Q: A tryptophan near the very start of the target's chain lies at the binding site. What protein is this, and what is the starting binder?

A: The target is a hydroxymyristoyl-ACP dehydratase from an unclassified Proteiniphilum, and the binder is a 92-residue minibinder. All structures here are modeled, and all outcomes are predicted from them, not measured.

Target: MWIDNYFTINRKSRIENADIYDVELNPDSEIYKGHFPGEPVSPGVCSIGMIVACASRSIGSPLEIHKISRCRFLSVISPQNKPDLQIRIELTDAVLADKKPGKVYQIEASIKHKELVCLSLKGELAERSGEV

Starting binder: MSIRELFERALKKAKEKGPGKKFKLSELGLSPEDEKRLRRVVKLSLGNYKPFFEDEEEEEGEFDEDYIITPEERELLRLIRDNYPEIFKELN

Backbone model:
Amino acid sequence: MWIDNYFTINRKSRIENADIYDVELNPDSEIYKGHFPGEPVSPGVCSIGMIVACASRSIGSPLEIHKISRCRFLSVISPQNKPDLQIRIELTDAVLADKKPGKVYQIEASIKHKELVCLSLKGELAERSGEV
Amino acid sequence: MSIRELFERALKKAKEKGPGKKFKLSELGLSPEDEKRLRRVVKLSLGNYKPFFEDEEEEEGEFDEDYIITPEERELLRLIRDNYPEIFKELN
Repeated sequence: MWIDNYFTINRKSRIENADIYDVELNPDSEIYKGHFPGEPVSPGVCSIGMIVACASRSIGSPLEIHKISRCRFLSVISPQNKPDLQIRIELTDAVLADKKPGKVYQIEASIKHKELVCLSLKGELAERSGEV
Repeated sequence: MSIRELFERALKKAKEKGPGKKFKLSELGLSPEDEKRLRRVVKLSLGNYKPFFEDEEEEEGEFDEDYIITPEERELLRLIRDNYPEIFKELN
């Protein structure tokens, strides 16, 4: 799975209404061979994928991105410079009530290295049906 | 035009420019709607590091409005994520 080779969750904690994931990037990930030789940089889609993976763990169900209301890529993430990241996940139930396909969560998330915010995201994640 | 076709056109143009050269997505001659769709996918794919595309003033505007991601766009982003080494190999 790309997740298992891209990053490792070292710790999960909770502060007030947010889950905090301490993660470590794998500098040997195959992703960096294509992006880019000699200059490993985390792709935007992989950074968003980490947020979604962490949020899925918080909910206990696989999620997928449904809507983006705001997304800011504020600093380049690289395994050489920023190998240890903190991902903050704040989830709120959406107006729709069900946990079935169509269940939606409002998300506010960030990826930080120490005090530097690298990515900020607001949007909605929807539950995926595992079988359907 | 499907989002996959739009993205493939962007990659083809980047390949034609050659290593170390950039182009603006506006050079593709797309409709305003298709260009906006492509800009969002490119931004989500590459993030802040964009070695193939020229600086564009709309970078902050791509996500000032709610963007409902279509199934086709989501699948393309998954494919880009899962096949990153191969998709960009020829652009170096």

Q: How does Y84L, in the binder's third helix, compare with the start?

A: Predicted affinity is about the same. Tyr84 hydrogen-bonds to the target's His35 and packs against His35 and Pro43. Leucine gives up His35 but keeps Pro43 and reaches Ile31, so a nonpolar contact may make up for the polar one. The starting design remains the current lead.

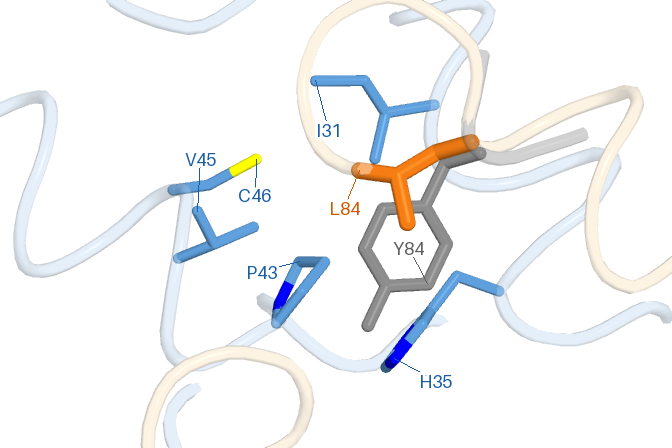
Y84L near target Ile31, His35 and Pro43, with the old side chain gray, the new one orange and target residues blue. These views use one predicted model apiece and draw its polar contacts as dashes; the text counts only contacts that most of the models share.

Q: What about L44I, in the second helix?

A: Computed binding holds level, and the mutation is not kept. Like leucine, isoleucine packs against the target's Ile68 and makes a backbone hydrogen bond with Val45. This hydrophobic spot seems to accept either shape.

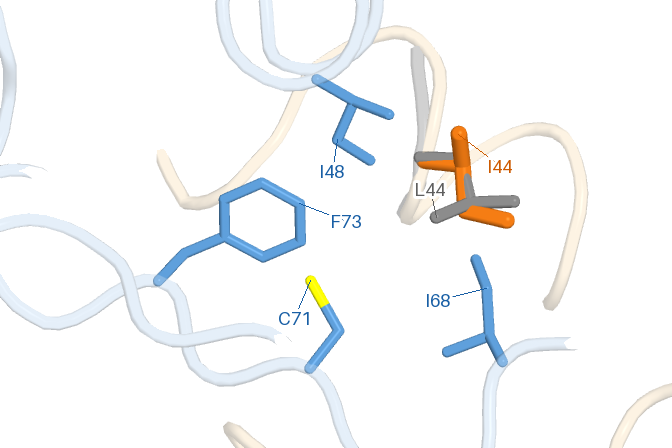
L44I beside target Ile48, Ile68, Cys71 and Phe73.

Q: And L44I together with K43R and D64N?

A: The calculation shows no real preference, so the current lead stands. Arg43 lies against the target's Phe73 as lysine does, and Ile44 preserves leucine's contacts. Binder residue 64 only grazes the target's Ser69, with or without its charge.

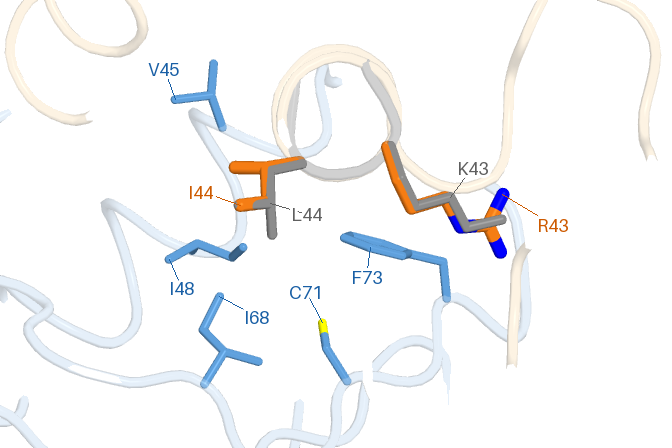
L44I and K43R with target Val45, Ile48, Ile68, Cys71 and Phe73.

Q: How do L44M, L46A and F63L fare together?

A: Predicted affinity decreases. Met44 keeps leucine's contacts, and Ala46, like Leu46, hardly meets the target. Phe63 rests on the target's Ile68, Arg70 and Cys71, whereas Leu63 retains only Cys71, adding a backbone hydrogen bond there. Losing the ring's broad coverage is a plausible cost, though the three mutations cannot be separated.

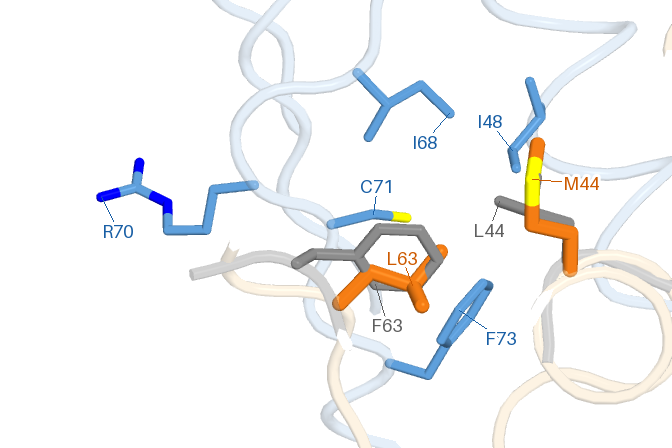
L44M and F63L with target Ile48, Ile68, Arg70, Cys71 and Phe73.

Q: What happens with L44R, F52I and D82S?

A: Computed binding goes down sharply, and the model cannot place the binder reliably. In the current lead, Leu44 packs against the target's Ile68, Phe52 against Phe36, and Asp82 just brushes Trp2. Putting a charge into Leu44's hydrophobic surroundings is a likely problem, but losing the Phe52 ring could also matter.

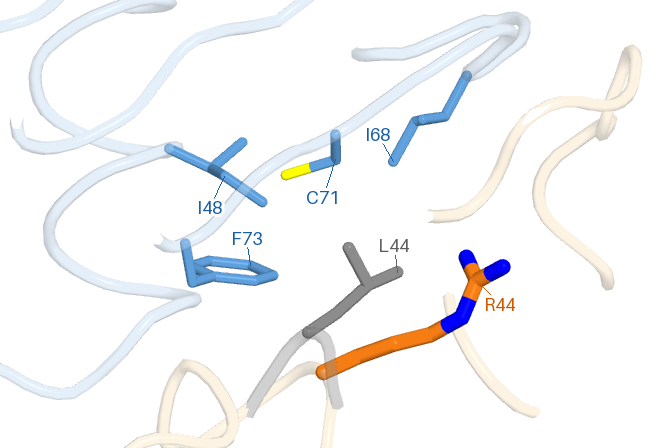
L44R near target Ile48, Ile68, Cys71 and Phe73.

Q: What does L46E with R81Q do?

A: The pair is disfavored by the calculation. Glu46 gains a hydrogen bond to the target's His35, and Gln81 packs against Trp2 and Val45 as arginine does. Elsewhere, the binder's Arg78 comes near the target's Arg128, a possible repulsion. Both mutations also make the binder more negative, and either could be responsible.

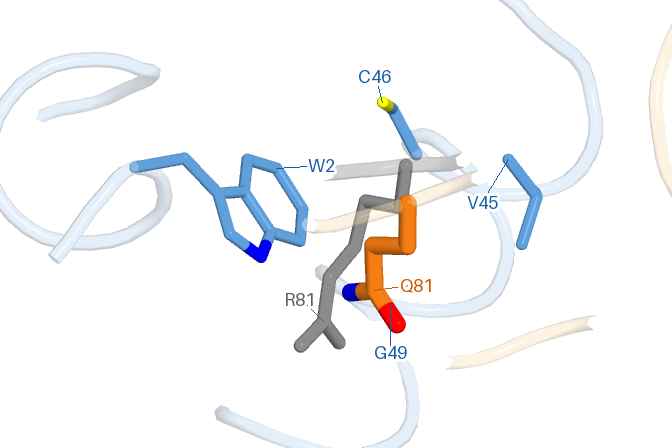
R81Q beside target Trp2, Val45, Cys46 and Gly49.

Q: Suppose the mutations are R81Y and N92D?

A: Predicted affinity decreases. Tyr81 keeps the target's Trp2 and Val45, adds Ile3, Cys46 and Gly49, and makes a hydrogen bond to Trp2 involving the backbone. Residue 92, at the binder's tip, is peripheral in either form. The wider packing does not explain the decline, which may reflect the lost positive charge, the added negative one, or binder Arg78 again approaching target Arg128.

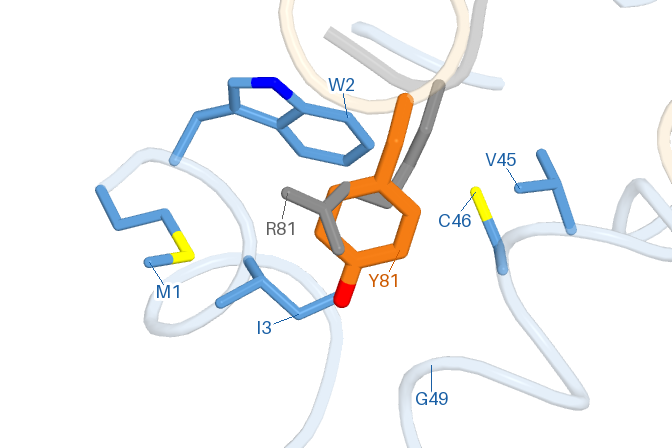
R81Y among target Met1, Trp2, Ile3, Val45, Cys46 and Gly49.

Q: How about I68E with Y84W?

A: This variant is favored by the calculation and becomes the current lead. The binder's Glu68, in the loop before the third helix, packs against the target's Lys67 as isoleucine does, but now offers an opposite charge. Trp84 keeps tyrosine's contacts with His35 and Pro43, and its larger ring also reaches Ile31. Either mutation could supply the gain.

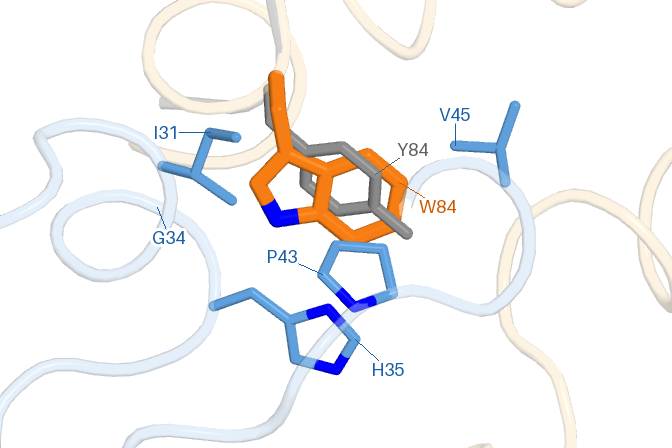
Y84W with target Ile31, Gly34, His35, Pro43 and Val45.

Q: What does W84P do to that design?

A: Computed binding scarcely moves, and Trp84 stays. Proline touches the target's Ile31 but loses Pro43 and His35, hydrogen bond included. Nearby, the binder's Arg81 picks up target Cys46 and its Pro85 picks up Gly34, which may compensate. A large ring at 84 appears optional.

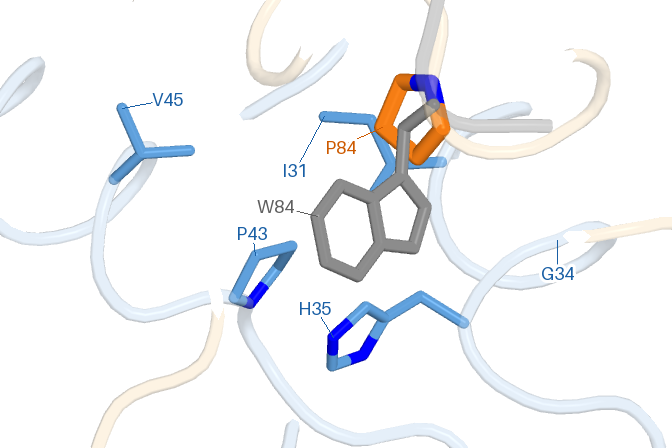
W84P with target Ile31, Gly34, His35, Pro43 and Val45.

Q: And R81Q by itself?

A: Predicted affinity decreases steeply. Glutamine still packs against the target's Trp2 and Val45, so the local contacts do not account for it. Farther off, binder Leu44 loses target Ile48, and binder Arg74 loses His66. Arginine can lay its positive charge over a tryptophan ring, which neither glutamine nor tyrosine can do, and that may be its advantage.

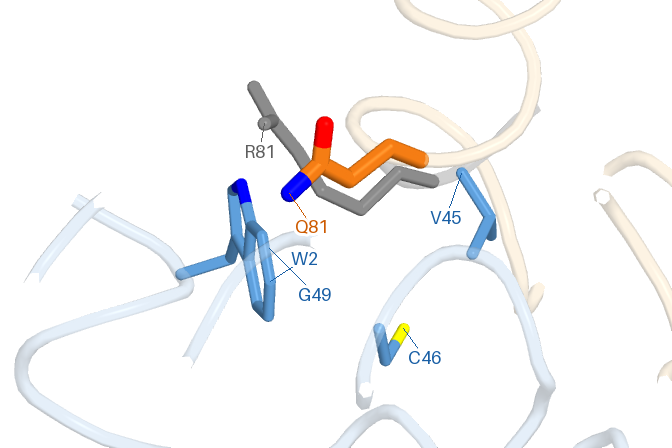
R81Q on its own, beside target Trp2, Val45, Cys46 and Gly49.

Q: What comes of Y49R, I69M and L77G?

A: The calculation strongly disfavors them. Tyr49 packs against the target's Phe36, Glu39 and Val41 and hydrogen-bonds to Glu39, while arginine keeps only Val41. Met69 holds the backbone bond to His66 and packs on Ile65, but loses isoleucine's packing with His66 and Ile68. Gly77 all but abandons Val45 and may loosen the third helix. Each mutation thins the packing, so the blame may be shared.

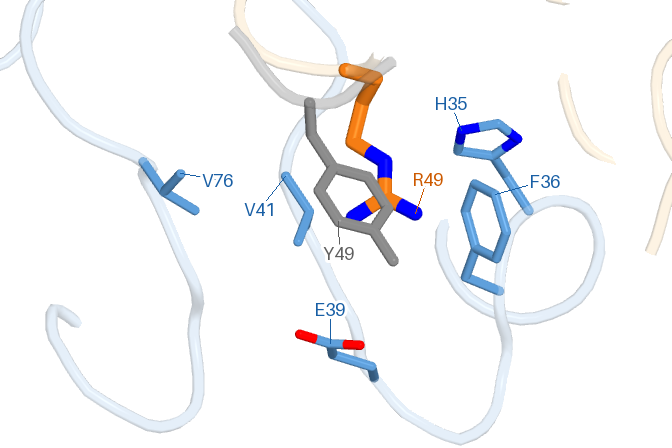
Y49R near target His35, Phe36, Glu39, Val41 and Val76.

Q: What about L44R with E62A and R74Y?

A: Computed binding goes down by a wide margin, with no dependable model of the complex. The current lead has Leu44 against the target's Ile48 and Ile68, and salt bridges from Glu62 to target Arg72 and from Arg74 to target Glu64. These mutations remove both charge pairs and put arginine at a nonpolar spot. Both variants with Arg44 lack a reliable pose, which suggests a clash of chemistry without isolating it.

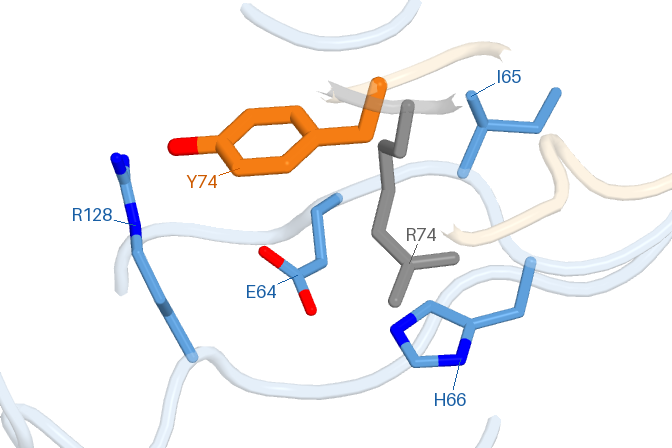
R74Y, laid onto the earlier design's pose, near target Glu64, Ile65, His66 and Arg128.

Q: How does L46F alone fare?

A: Predicted affinity increases, making this the current lead. Leu46 only skims the target's Pro43 and Gly44, whereas Phe46 makes a backbone hydrogen bond with Gly44. The binder's Tyr67 also regains packing against target Ile68. The ring has no clear packing partner on the target, so it may help indirectly, by seating the end of the second helix.

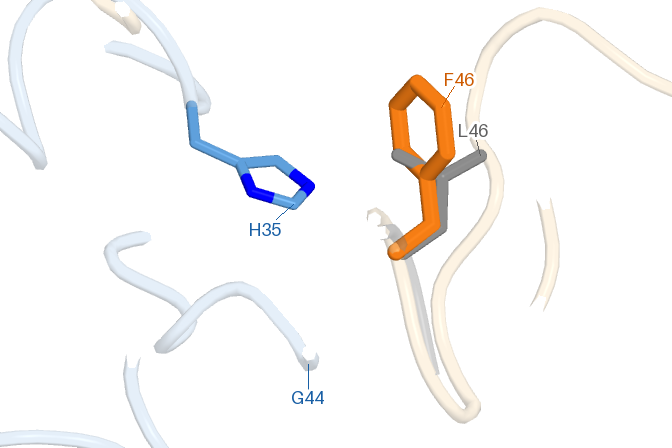
L46F near target His35 and Gly44.

Q: What if L25P, S45A and D66E are added?

A: Computed binding goes up, and all three pass into the current lead. Pro25 lies away from the interface, and Ala45 keeps serine's backbone bonds to the target's Gly44 and Val45. Glu66 preserves the salt bridge to Lys67, though it loses a hydrogen bond to Ser69 and nears the like-charged Glu124. Elsewhere, binder Glu68 now also forms a salt bridge with Lys67, binder Asn48 meets Val76, and Trp84 bonds to Val41's backbone. These shifts may explain the gain, but no single mutation can be credited.

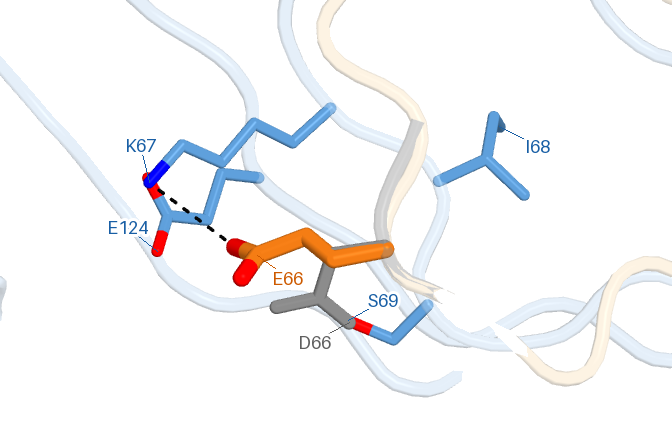
D66E with target Lys67, Ile68, Ser69 and Glu124.

Q: What is the effect of E62Y, in the binder's long loop?

A: Predicted affinity is essentially unchanged, so Glu62 stays. Glutamate packs against the target's Arg72 and forms a salt bridge with it, while tyrosine merely grazes Cys71. That charge pair seems dispensable, perhaps because it is exposed to water.

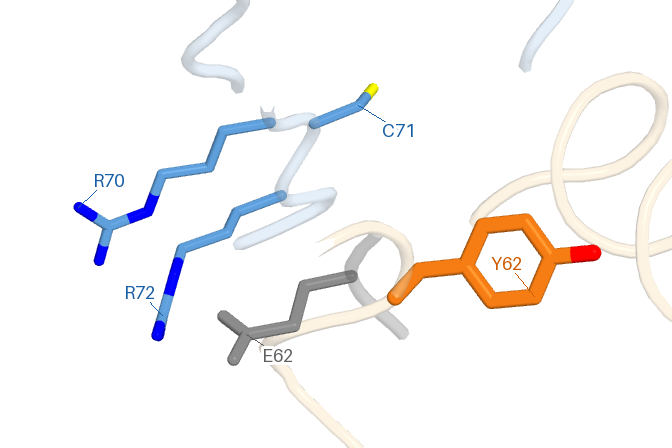
E62Y near target Arg70, Cys71 and Arg72.

Q: And F46E?

A: It is heavily disfavored by the calculation. The backbone bond to the target's Gly44 survives, but binder Leu44 loses target Ile48, and binder Glu68 lets go of Lys67. A carboxylate may be costly here and unsettle the binder's seating, which would also fit the earlier decline with L46E.

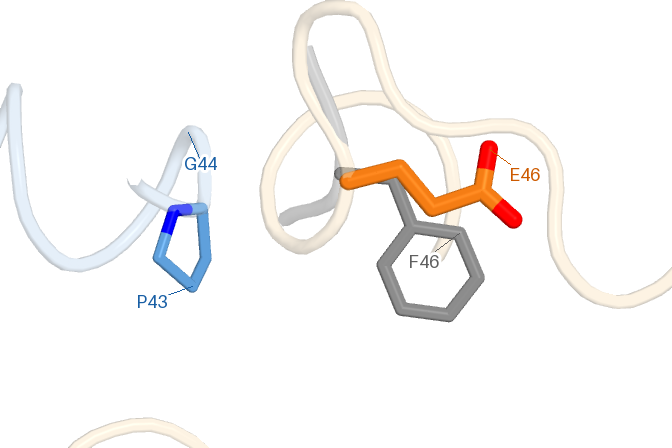
F46E beside target Pro43 and Gly44.

Q: Does P85A, in the third helix, make a difference?

A: Computed binding stays about where it is, and Pro85 is retained. Alanine packs against the target's Ile31 and Lys33 just as proline does, so a small nonpolar side chain appears sufficient.

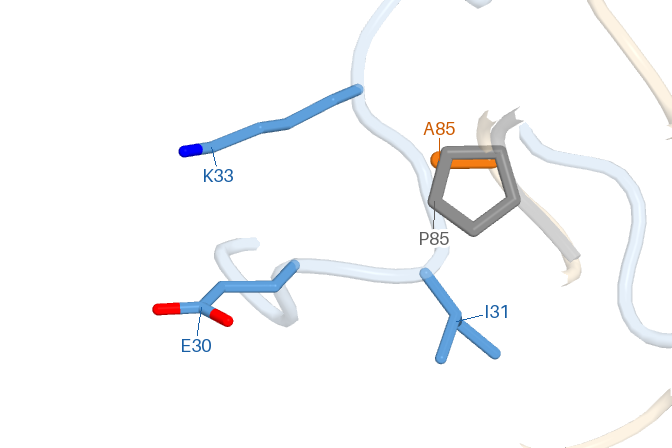
P85A with target Glu30, Ile31 and Lys33.

Q: How do E65W and I69E fare?

A: Predicted affinity decreases greatly. Binder residue 65 only brushes the target, even as tryptophan. The binder's Ile69 packs against target Ile65, His66 and Ile68 and makes a backbone bond with His66, and glutamate gives up nearly all of this. A charge on this largely hydrophobic stretch of strand is the likelier cause, though Trp65 may contribute.

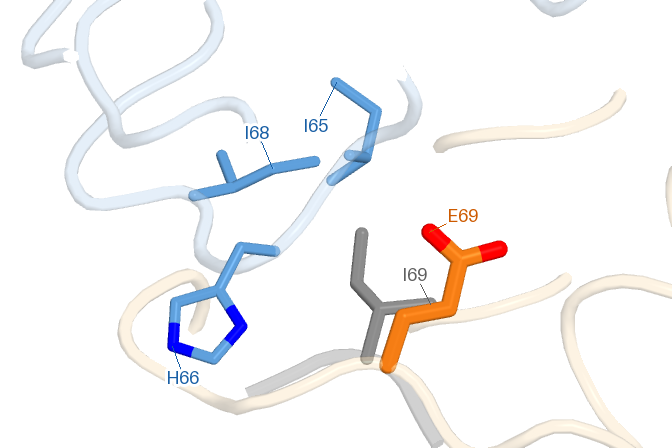
I69E beside target Ile65, His66 and Ile68.

Q: What about K43D with E65I?

A: Computed binding goes down a long way. Before and after, residue 43 barely reaches the target's Phe73, and residue 65 barely reaches Ile68 and Ser69, so their own contacts offer no explanation. Elsewhere, binder Glu68 loses its salt bridge to Lys67, Trp84 its bond to Val41, and Pro85 its packing on Ile31. The effect may run through the binder's shape or charge distribution.

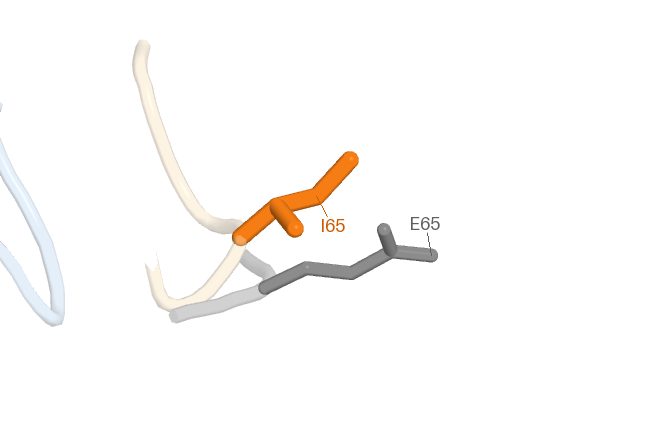
E65I, with no target residue close enough to be drawn.

Q: Which design comes out best overall?

A: It is the one carrying L25P, S45A, L46F, D66E, I68E and Y84W, and its predicted affinity is far above the start's, with a confidently modeled interface.

Final binder: MSIRELFERALKKAKEKGPGKKFKPSELGLSPEDEKRLRRVVKLAFGNYKPFFEDEEEEEGEFDEEYEITPEERELLRLIRDNWPEIFKELN

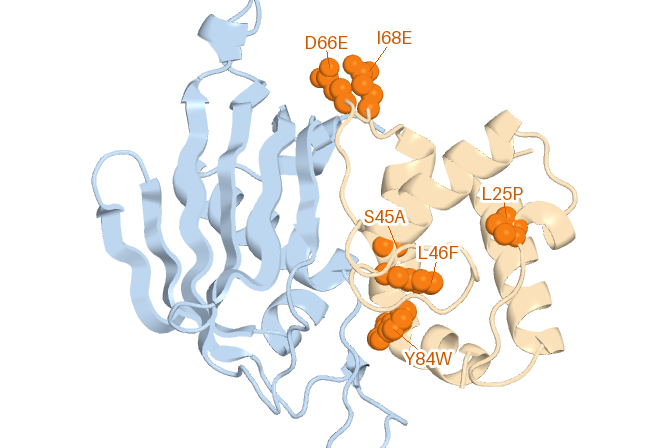
The final complex, with the target pale blue, the binder pale orange and side chains that differ from the start as orange spheres.

Q: What does this target want from a binder?

A: The predictions favor hydrophobic packing alongside backbone hydrogen bonds. Binder residues 45 and 46 bond to the target's Gly44 and Val45, while 63, 67 and 69 bond to Cys71, Ile68 and His66. Around these, the favored designs have leucine or isoleucine at 44, phenylalanine at 46 and 63, tyrosine at 49, isoleucine at 69 and leucine at 77.

They also have arginine at 81 against the target's Trp2, glutamates at 66 and 68 facing Lys67, and arginine at 74 facing Glu64. Single mutations support Phe46 and Arg81 most directly, while most other preferences are inferred from combinations. Positions 62, 84 and 85 tolerate the single mutations tried.

The calculation argues against glutamate at 46 and glutamine at 81. Less certainly, it argues against charge at 44 or 69, shrinking 63 or 77, and combining Asp43 with Ile65, even though those residues hardly touch the target.